Designing a minibinder against the regulatory protein RecX

This site on RecX posed a problem of mixed chemistry. Its mostly helical surface set leucine, valine and tyrosine side chains among small serines and charged residues, many of them basic. A binder had to cover the nonpolar patches without stranding the polar groups between them. Nothing was tested at the bench, so all structures and binding effects here are computed predictions.

Target sequence: MRLQALNKEQLAAYSYAVRLLSQREFNTREMRERLAARDYDEAIVDVVIRQLKSDNYLSEQRYAEAFLRSRMKRGEAPWLAAQKARQKGAESSALQAALAELSEDYDDEQACRELLDQRDPGGIRFEEERVWQRQARFLRNKGHNSATILRVLKQR

Starting binder, 86 residues: MTKEEILKELEELGEEITLDPRGHLKFKSIEALMMAYALEKGLSEAKAEEFAEKVEEFYEENPNPSEKEYREELKKIIEELKKEEN

Here is the predicted structure of the unmutated complex.
């Protein structure tokens, strides 16, 4: 590691940033905000961000992938997860690359079926119209489109 | 940050060491903070790097230590650094 190139104030900021990264991935905007909140001036933040990227401790690609995987694991459609990642400051090209990779084998219909199976194994409760409508709204709130939702619900 | 503030943060971070998947970043944070403390108290860059290397060497030589062993070694290195003079 080339910490020798950093002055004492840059080293303190670097230490703080790496401590944050030990807990989760960050995007660049979020890291800047955290460093600015510690009152490090812009020149120090620029040097630290550059060093963190050079050391591969800060990665827009890993942030985007981690965010998308986490949301999709909870059942969100990839496009909705990507929209939320963008709102949180994910870098556009990294997000597009992560979305393309994670969507390559994505089957929206299968994802909906898996969500429904978790909520109602065996489909026992789907006979009532109220229950059917509730499940349709649940899937829509996860970002799935109406045509897919209708196909999946009719198949139960 | 004052010298005393840096030392306090370094000692706190040394007590937080865990053996989780991202724990190696905590060691890098400690190394950077040790160097910051060393420079703040007036030690040379070479001496500051020497103390950071002690942390790295322990980590490399003891790939599966107990958390207690890590914390005890870090405390030892920090105490040596506190006593180091120009």
């Amino acid at each position: 590691m080339r910490l020798q190139a950093l002055n004492k104030e840059q080293l303190a900021a670097y230490s703080y940033a790496v401590r944050l990264l030990s807990q989760r991935e960050f995007n660049t905007r979020e890291m800047r905000e955290r460093l600015a909140a510690r009152d490090y001036d812009e020149a120090i933040v620029d040097v630290v961000i550059r060093q963190l990227k050079s050391d591969n401790y800060l990665s827009e690609q890993r942030y985007a992938e981690a965010f998308l995987r986490s949301r999709m694991k909870r059942g969100e459609a990839p496009w909705l997860a990507a929209q939320k990642a963008r709102q949180k400051g994910a870098e556009s090209s990294a997000l597009q690359a992560a979305l393309a990779e994670l969507s390559e084998d994505y089957d929206d219909e299968q994802a909906c079926r898996e969500l429904l199976d978790q909520r109602d194994p065996g489909g026992i409760r789907f006979e009532e119209e109220r229950v059917w409508q509730r499940q349709a709204r649940f899937l829509r709130n996860k970002g799935h489109n109406s045509a897919t939702i209708l196909r999946v619900l009719k198949q139960r | 940050m004052t010298k005393e503030e840096i030392l306090k943060e370094l000692e706190e971070l040394g007590e937080e060491i865990t053996l989780d998947p991202r724990g190696h970043l905590k060691f890098k944070s400690i190394e950077a903070l040790m160097m910051a403390y060393a420079l703040e108290k007036g030690l040379s860059e070479a001496k500051a790097e020497e103390f950071a290397e002690k942390v790295e060497e322990f980590y490399e030589e003891n790939p599966n230590p107990s958390e207690k062993e890590y914390r005890e070694e870090l405390k030892k290195i920090i105490e040596e650094l506190k006593k180091e003079e120009n």

The starting binder laid its second helix along the site, from Arg22 to Glu40, while its first helix brought Glu9, Leu13 and Glu16 up to the target's Arg19. Each design was made from, and compared with, the best sequence so far, called the parent sequence. All changes were in the binder.

Design 1. P65L replaced a loop proline that had no lasting contact with RecX. The result was a large predicted loss, and the complex could not be modelled with confidence. No direct contact explained this, and the change was set aside.

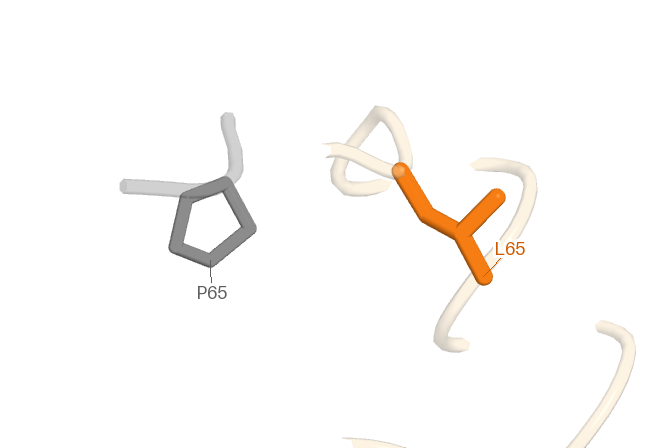
P65L superposed on the parent's pose, with no target residue near enough to draw; close-ups show old side chains in gray, new ones in orange and target residues in blue. Throughout, dashed lines are the polar contacts of just the one model drawn; the text goes by what most predictions agree on, which may be fewer bonds.

Design 2. M1Y+E31D altered the binder's first residue, which only grazed the target's Ala12, Arg38 and Tyr40, and a glutamate in helix 2 with no stable partner on RecX. Predicted affinity was far lower, and no reliable binding arrangement emerged. Such marginal contacts offered little explanation, and the parent sequence stayed.

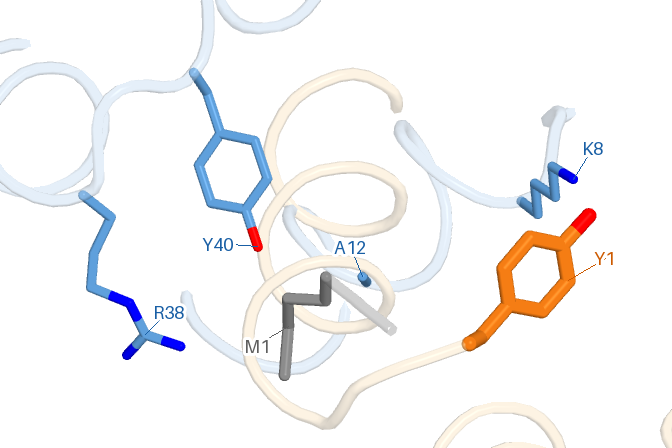
M1Y superposed on the parent's pose, beside the target's Lys8, Ala12, Arg38 and Tyr40.

Design 3. R22K+E49D kept the charge at both positions. The binder's Arg22 had hydrogen-bonded to the backbone of the target's Leu21, rested against Ser22 and formed a salt bridge with Glu25; its Glu49, in helix 3, merely brushed the target's Gln4. The pair was predicted to bind much more weakly and was dropped. Its placement was uncertain. Lysine may have been unable to serve several partners as arginine's broad guanidinium group did, though E49D could also have contributed.

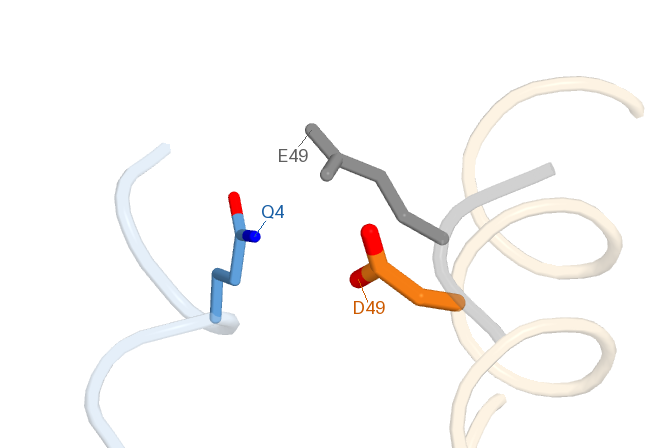
E49D superposed on the parent's pose, near the target's Gln4.

Design 4. L25A cut back a helix 2 leucine that nestled among the target's Val18, Leu21, Ser22 and Tyr57. This single change brought a large predicted loss and left no trustworthy model of the complex. A methyl group probably covered too little of this largely nonpolar patch, and leucine was retained.

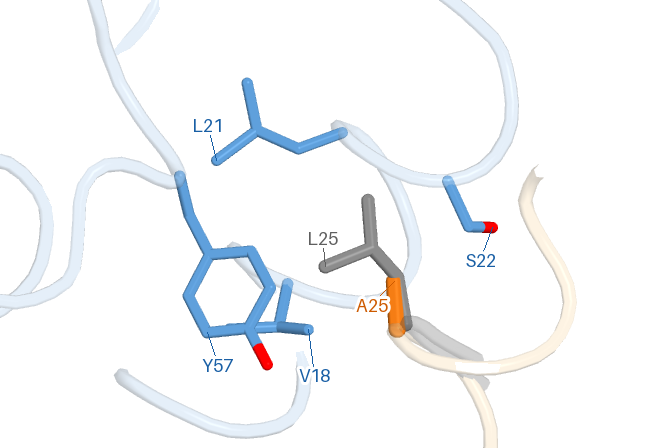
L25A with the target's Val18, Leu21, Ser22 and Tyr57.

Design 5. E31Q swapped an acid for an amide at a helix 2 position that made no persistent contact with RecX. Predicted affinity was higher, and this became the parent sequence. Gln31 found no regular partner on the target either, so the benefit was presumably indirect, perhaps through removal of a charge from the binding helix.

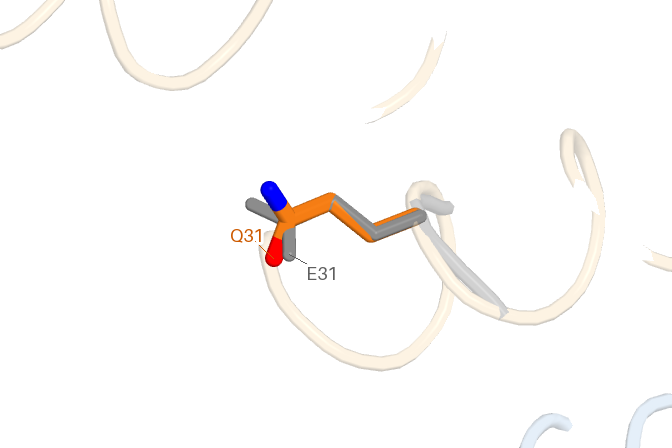
E31Q, with no target residue close enough to be drawn.

Design 6. E9L+E49D changed the binder's Glu9, which in this parent formed a salt bridge with the target's Arg38, and its Glu49, at the fringe of the target's Gln4. A large predicted loss followed, with no well-defined docking, and neither change was kept. Leucine could not pair with arginine, which was a plausible cause. However, E49D had also been present in design 3 and could not be ruled out.

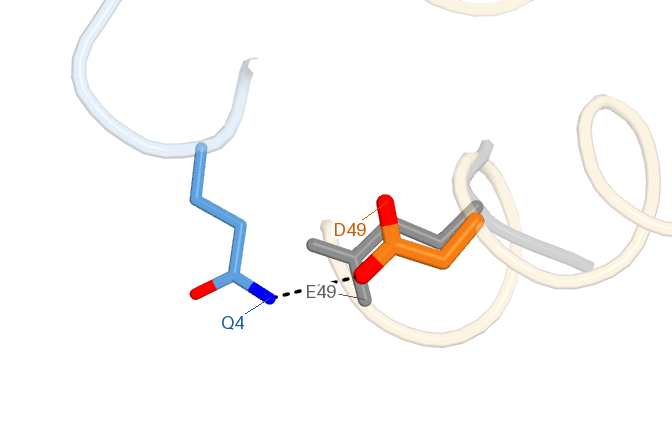
E49D beside the target's Gln4.

Design 7. E40Q+E49F neutralized the helix 2 glutamate that lay against the target's Lys8 and formed a salt bridge with it, and put a ring at the position skimming the target's Gln4. Predicted affinity was essentially unchanged, so the parent sequence stood. Gln40 still leaned on Lys8 without the salt bridge, and Phe49 settled against Gln4. The binder's Glu9 also paired with the target's Arg19, and its Ala32 reached the target's Leu3. Either the bridge to Lys8 mattered little or the new contacts offset its removal.

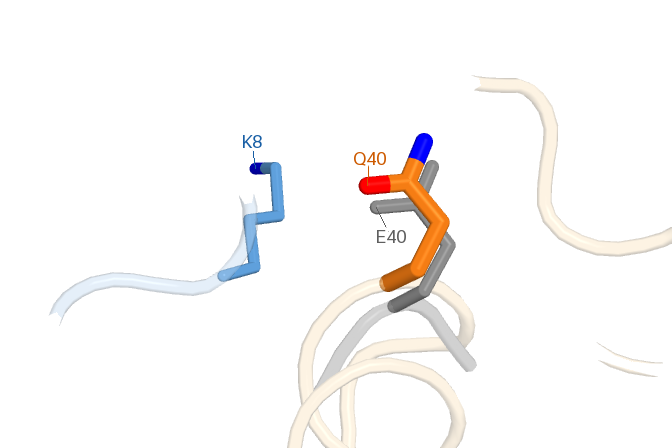
E40Q next to the target's Lys8.

Design 8. E40D shortened the same partner of the target's Lys8 by one methylene while keeping its charge. This design was predicted to bind more weakly and was not adopted. Asp40 preserved both the packing and the salt bridge, and the binder's Glu9 gained a bridge to the target's Arg19, so the contacts did not account for the loss. Together with design 7, it suggested that length or helix preference mattered more than charge here, since aspartate suits helices less well than glutamate or glutamine.

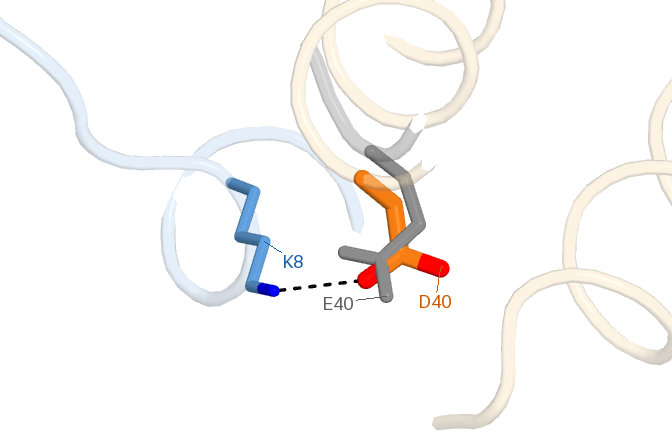
E40D next to the target's Lys8.

Design 9. K28M+A32V made two helix 2 positions more hydrophobic. The binder's Lys28 had lain against the target's Met1 and Tyr57, and its Ala32 against Tyr14 and Ser15. Predicted affinity fell sharply, the binder had no dependable position on RecX, and the pair was discarded. Branched valine may have crowded a close approach between helices, but its effect could not be separated from that of the methionine.

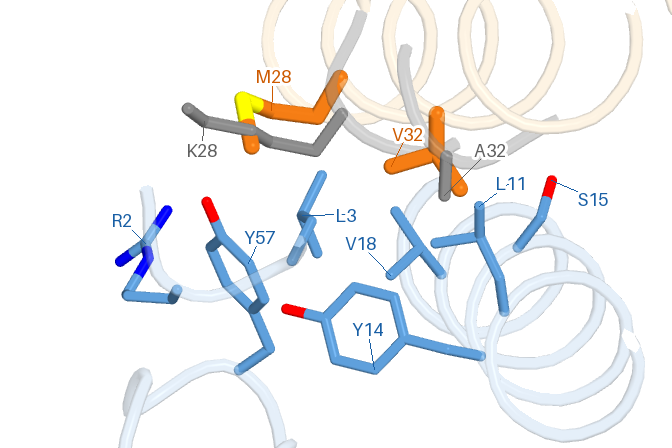
K28M+A32V among target residues including Leu11, Tyr14, Ser15 and Tyr57.

Design 10. A32Y+M35H put rings in place of the binder's Ala32, beside the target's Tyr14 and Ser15, and its Met35, which covered the target's Leu3 and Leu11. The outcome was a large predicted loss, and the parent sequence remained. The binder shifted on RecX. Tyr32 touched the target's Leu3, Leu6, Tyr14 and Gln51 and hydrogen-bonded to Gln51 and Asp55, while His35 kept only Leu3. Although the binder's Met1 and Glu9 picked up contacts, its Leu25 left the target's Val18, its Glu9 lost Arg38, and its Arg22 lost a backbone hydrogen bond to Ser22. The new interactions seemed to come at the expense of the original fit.

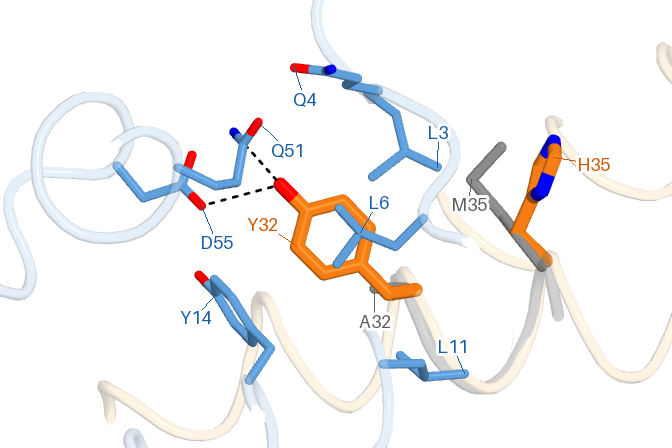
A32Y+M35H with the old binder superposed on the new pose, near target residues including Leu3, Leu11, Tyr14, Gln51 and Asp55.

Design 11. K28H+L39R replaced the binder's lysine resting on the target's Met1 and Tyr57, and its leucine lying along the target's Lys8. The design was predicted to bind far more weakly and was left behind. No convincing complex was obtained. Arginine beside Lys8 may have caused repulsion, or histidine may have lacked lysine's flexible reach.

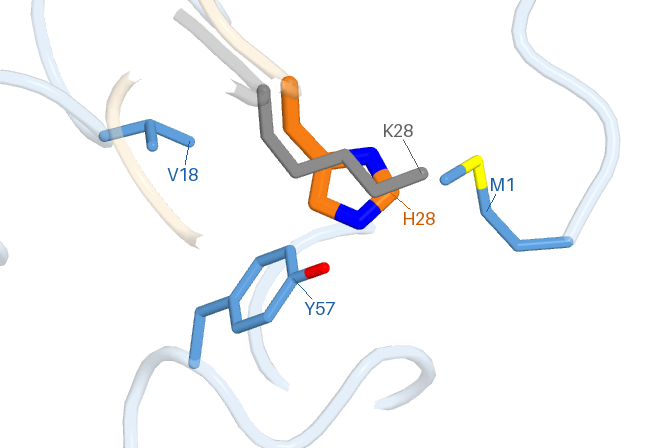
K28H with the target's Met1, Val18 and Tyr57.

Design 12. S29A+P65L removed a hydroxyl from the middle of helix 2 and revisited the loop proline, which still lay clear of RecX. The binder's Ser29 had hydrogen-bonded to the target's Ser15 and sat against Ser15, Val18 and Arg19. The pair gave a predicted gain and became the parent sequence. Ala29 kept that packing and the hydrogen bond from its own backbone, while Leu65 did not engage the target. The binder's Arg22 traded a backbone hydrogen bond with the target's Ser22 for one with Arg24. Alanine may have stabilized the helix while still fitting the space. P65L had given a large predicted loss alone, but on a different parent, so the credit could not be assigned.

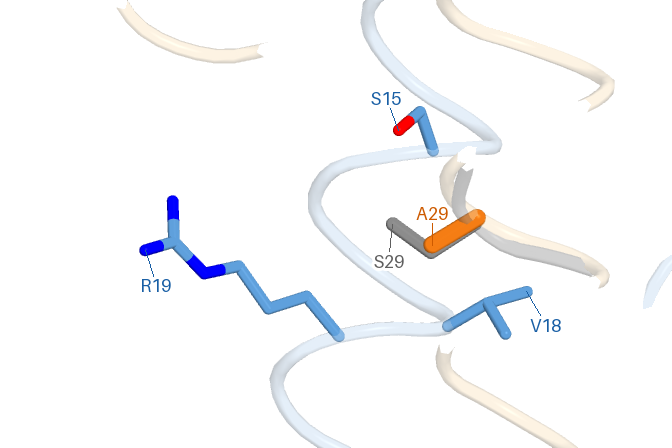
S29A with the target's Ser15, Val18 and Arg19.

Design 13. E16Q+R22Y changed two charged binder residues. Glu16 had formed a salt bridge with the target's Arg19. Arg22 had hydrogen-bonded to the backbone of the target's Leu21 and Arg24, lain against Ser22 and Arg24, and paired with Glu25. Predicted affinity was much lower, and both changes were dropped. Gln16 no longer held on to RecX, and Tyr22 touched only Ser22. The binder's Ala29 and Ala32 also lost the target's Arg19 and Tyr14, respectively. Removing polar links on both helices probably loosened the interface.

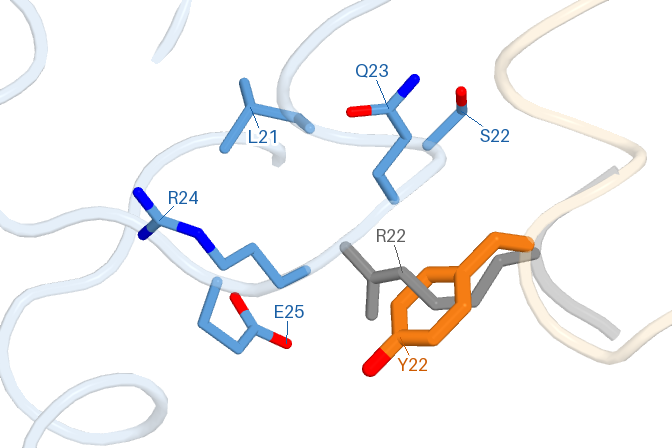
R22Y beside the target's Leu21, Ser22, Gln23, Arg24 and Glu25.

Design 14. E53N+Y59L altered two helix 3 residues, neither in sustained contact with RecX. The design was predicted to bind more tightly and took over as the parent sequence. Asn53 and Leu59 also stayed off the target. The contacts gave no explanation, although an effect on the binder's own fold or charge was possible.

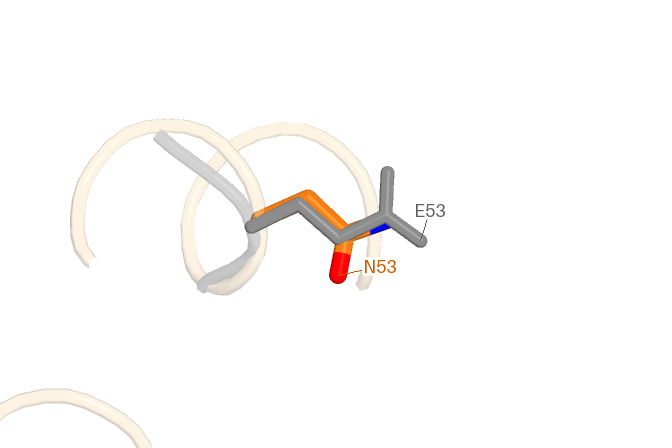
E53N, with no target residue within drawing range.

Design 15. A29L+E49L placed leucines at the binder's Ala29, which sat against the target's Ser15, Val18 and Arg19, and its Glu49, which scarcely reached the target's Gln4. There was a large predicted loss, with the binding mode unresolved, and the parent sequence was kept. Position 29 had accommodated serine and alanine, so leucine was probably too bulky, though E49L was not tested alone.

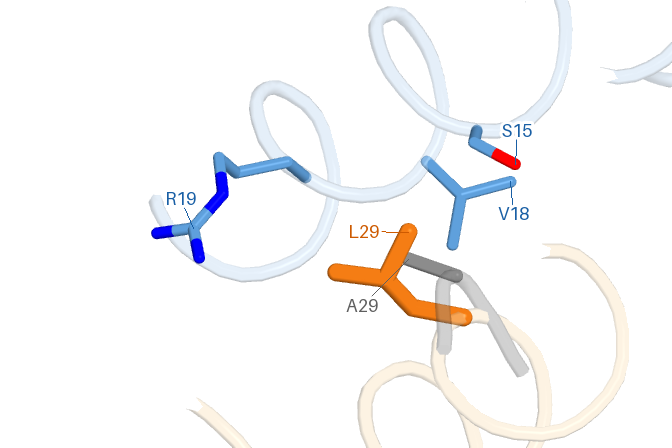
A29L with the target's Ser15, Val18 and Arg19.

Design 16. R22D+A36L reversed the charge of the binder residue that paired with the target's Glu25 and bonded to the nearby backbone. It also enlarged a helix 2 alanine facing the target's Leu11 and Ala12. Predicted affinity dropped steeply, no credible complex formed in the model, and neither change went forward. Aspartate would be expected to repel Glu25 and could not donate arginine's hydrogen bonds, while leucine may have wedged the helices apart.

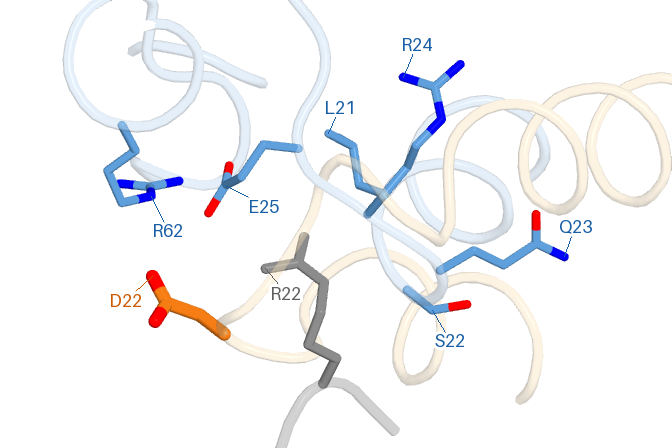
R22D superposed on the parent's pose, near target residues including Leu21, Ser22, Arg24 and Glu25.

Design 17. R22I put a branched hydrocarbon in place of the binder's arginine, with its links to the target's Leu21, Ser22, Arg24 and Glu25. It was predicted to bind much more weakly and was not kept. Ile22 retained only the packing against Ser22. The binder's His24 gained a hydrogen bond to the target's Tyr57, its Ala32 exchanged Tyr14 for Leu11, and its Ala36 lost Ala12. This change isolated position 22 and supported the inference that arginine's polar network anchored this end of the helix.

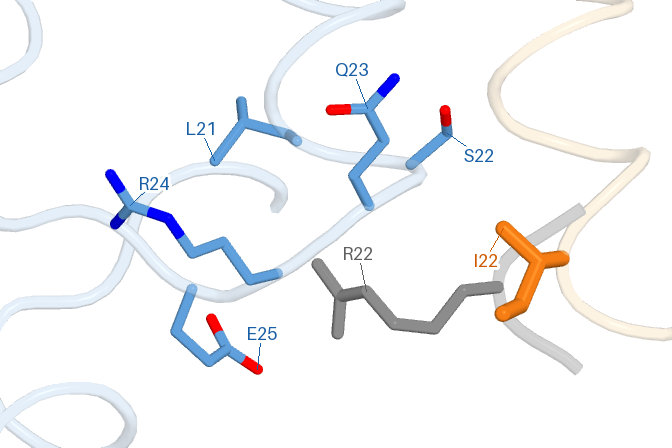
R22I beside the target's Leu21, Ser22, Gln23, Arg24 and Glu25.

The best sequence overall was design 14, carrying S29A+E31Q+E53N+Y59L+P65L. Its predicted affinity was far higher than that of the starting binder, and its interface was modelled with confidence.

Final binder: MTKEEILKELEELGEEITLDPRGHLKFKAIQALMMAYALEKGLSEAKAEEFANKVEEFLEENPNLSEKEYREELKKIIEELKKEEN

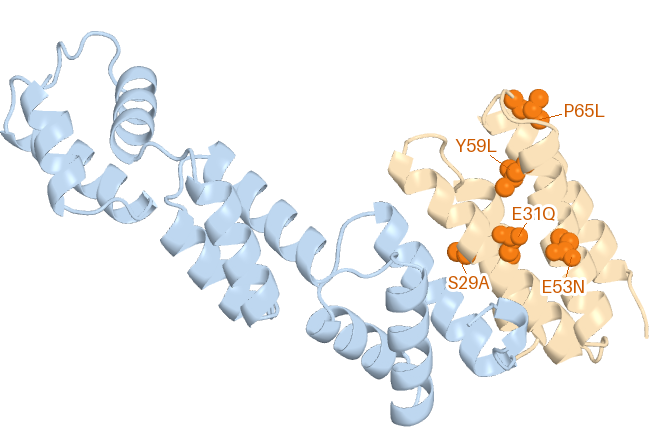
The whole final complex, with RecX in pale blue, the binder in pale orange and side chains that differ from the start as orange spheres.

The predictions favored a closely fitting helix, with the clearest evidence for two binder residues. Arg22 paired with the target's Glu25 and bonded to the nearby backbone, and Leu25 covered the patch formed by the target's Val18, Leu21 and Tyr57. Evidence from paired changes also favored small side chains at binder positions 29, 32 and 36, along the target's helix from Leu11 to Arg19, and acids at 9 and 16, opposite Arg38 and Arg19. It likewise supported keeping the binder's Lys28 against the target's Tyr57, Met35 against Leu3 and Leu11, and Leu39 against Lys8. Glutamate, or possibly glutamine, suited binder position 40.

The changes to avoid, on these predictions, were replacing Arg22, trimming Leu25, shortening Glu40 to aspartate and, less certainly, adding bulk at the small positions or positive charge beside the target's Lys8. Four of the five retained changes made no steady contact with RecX, so the predictions favored preserving the main contacts while exploring the positions around and behind them.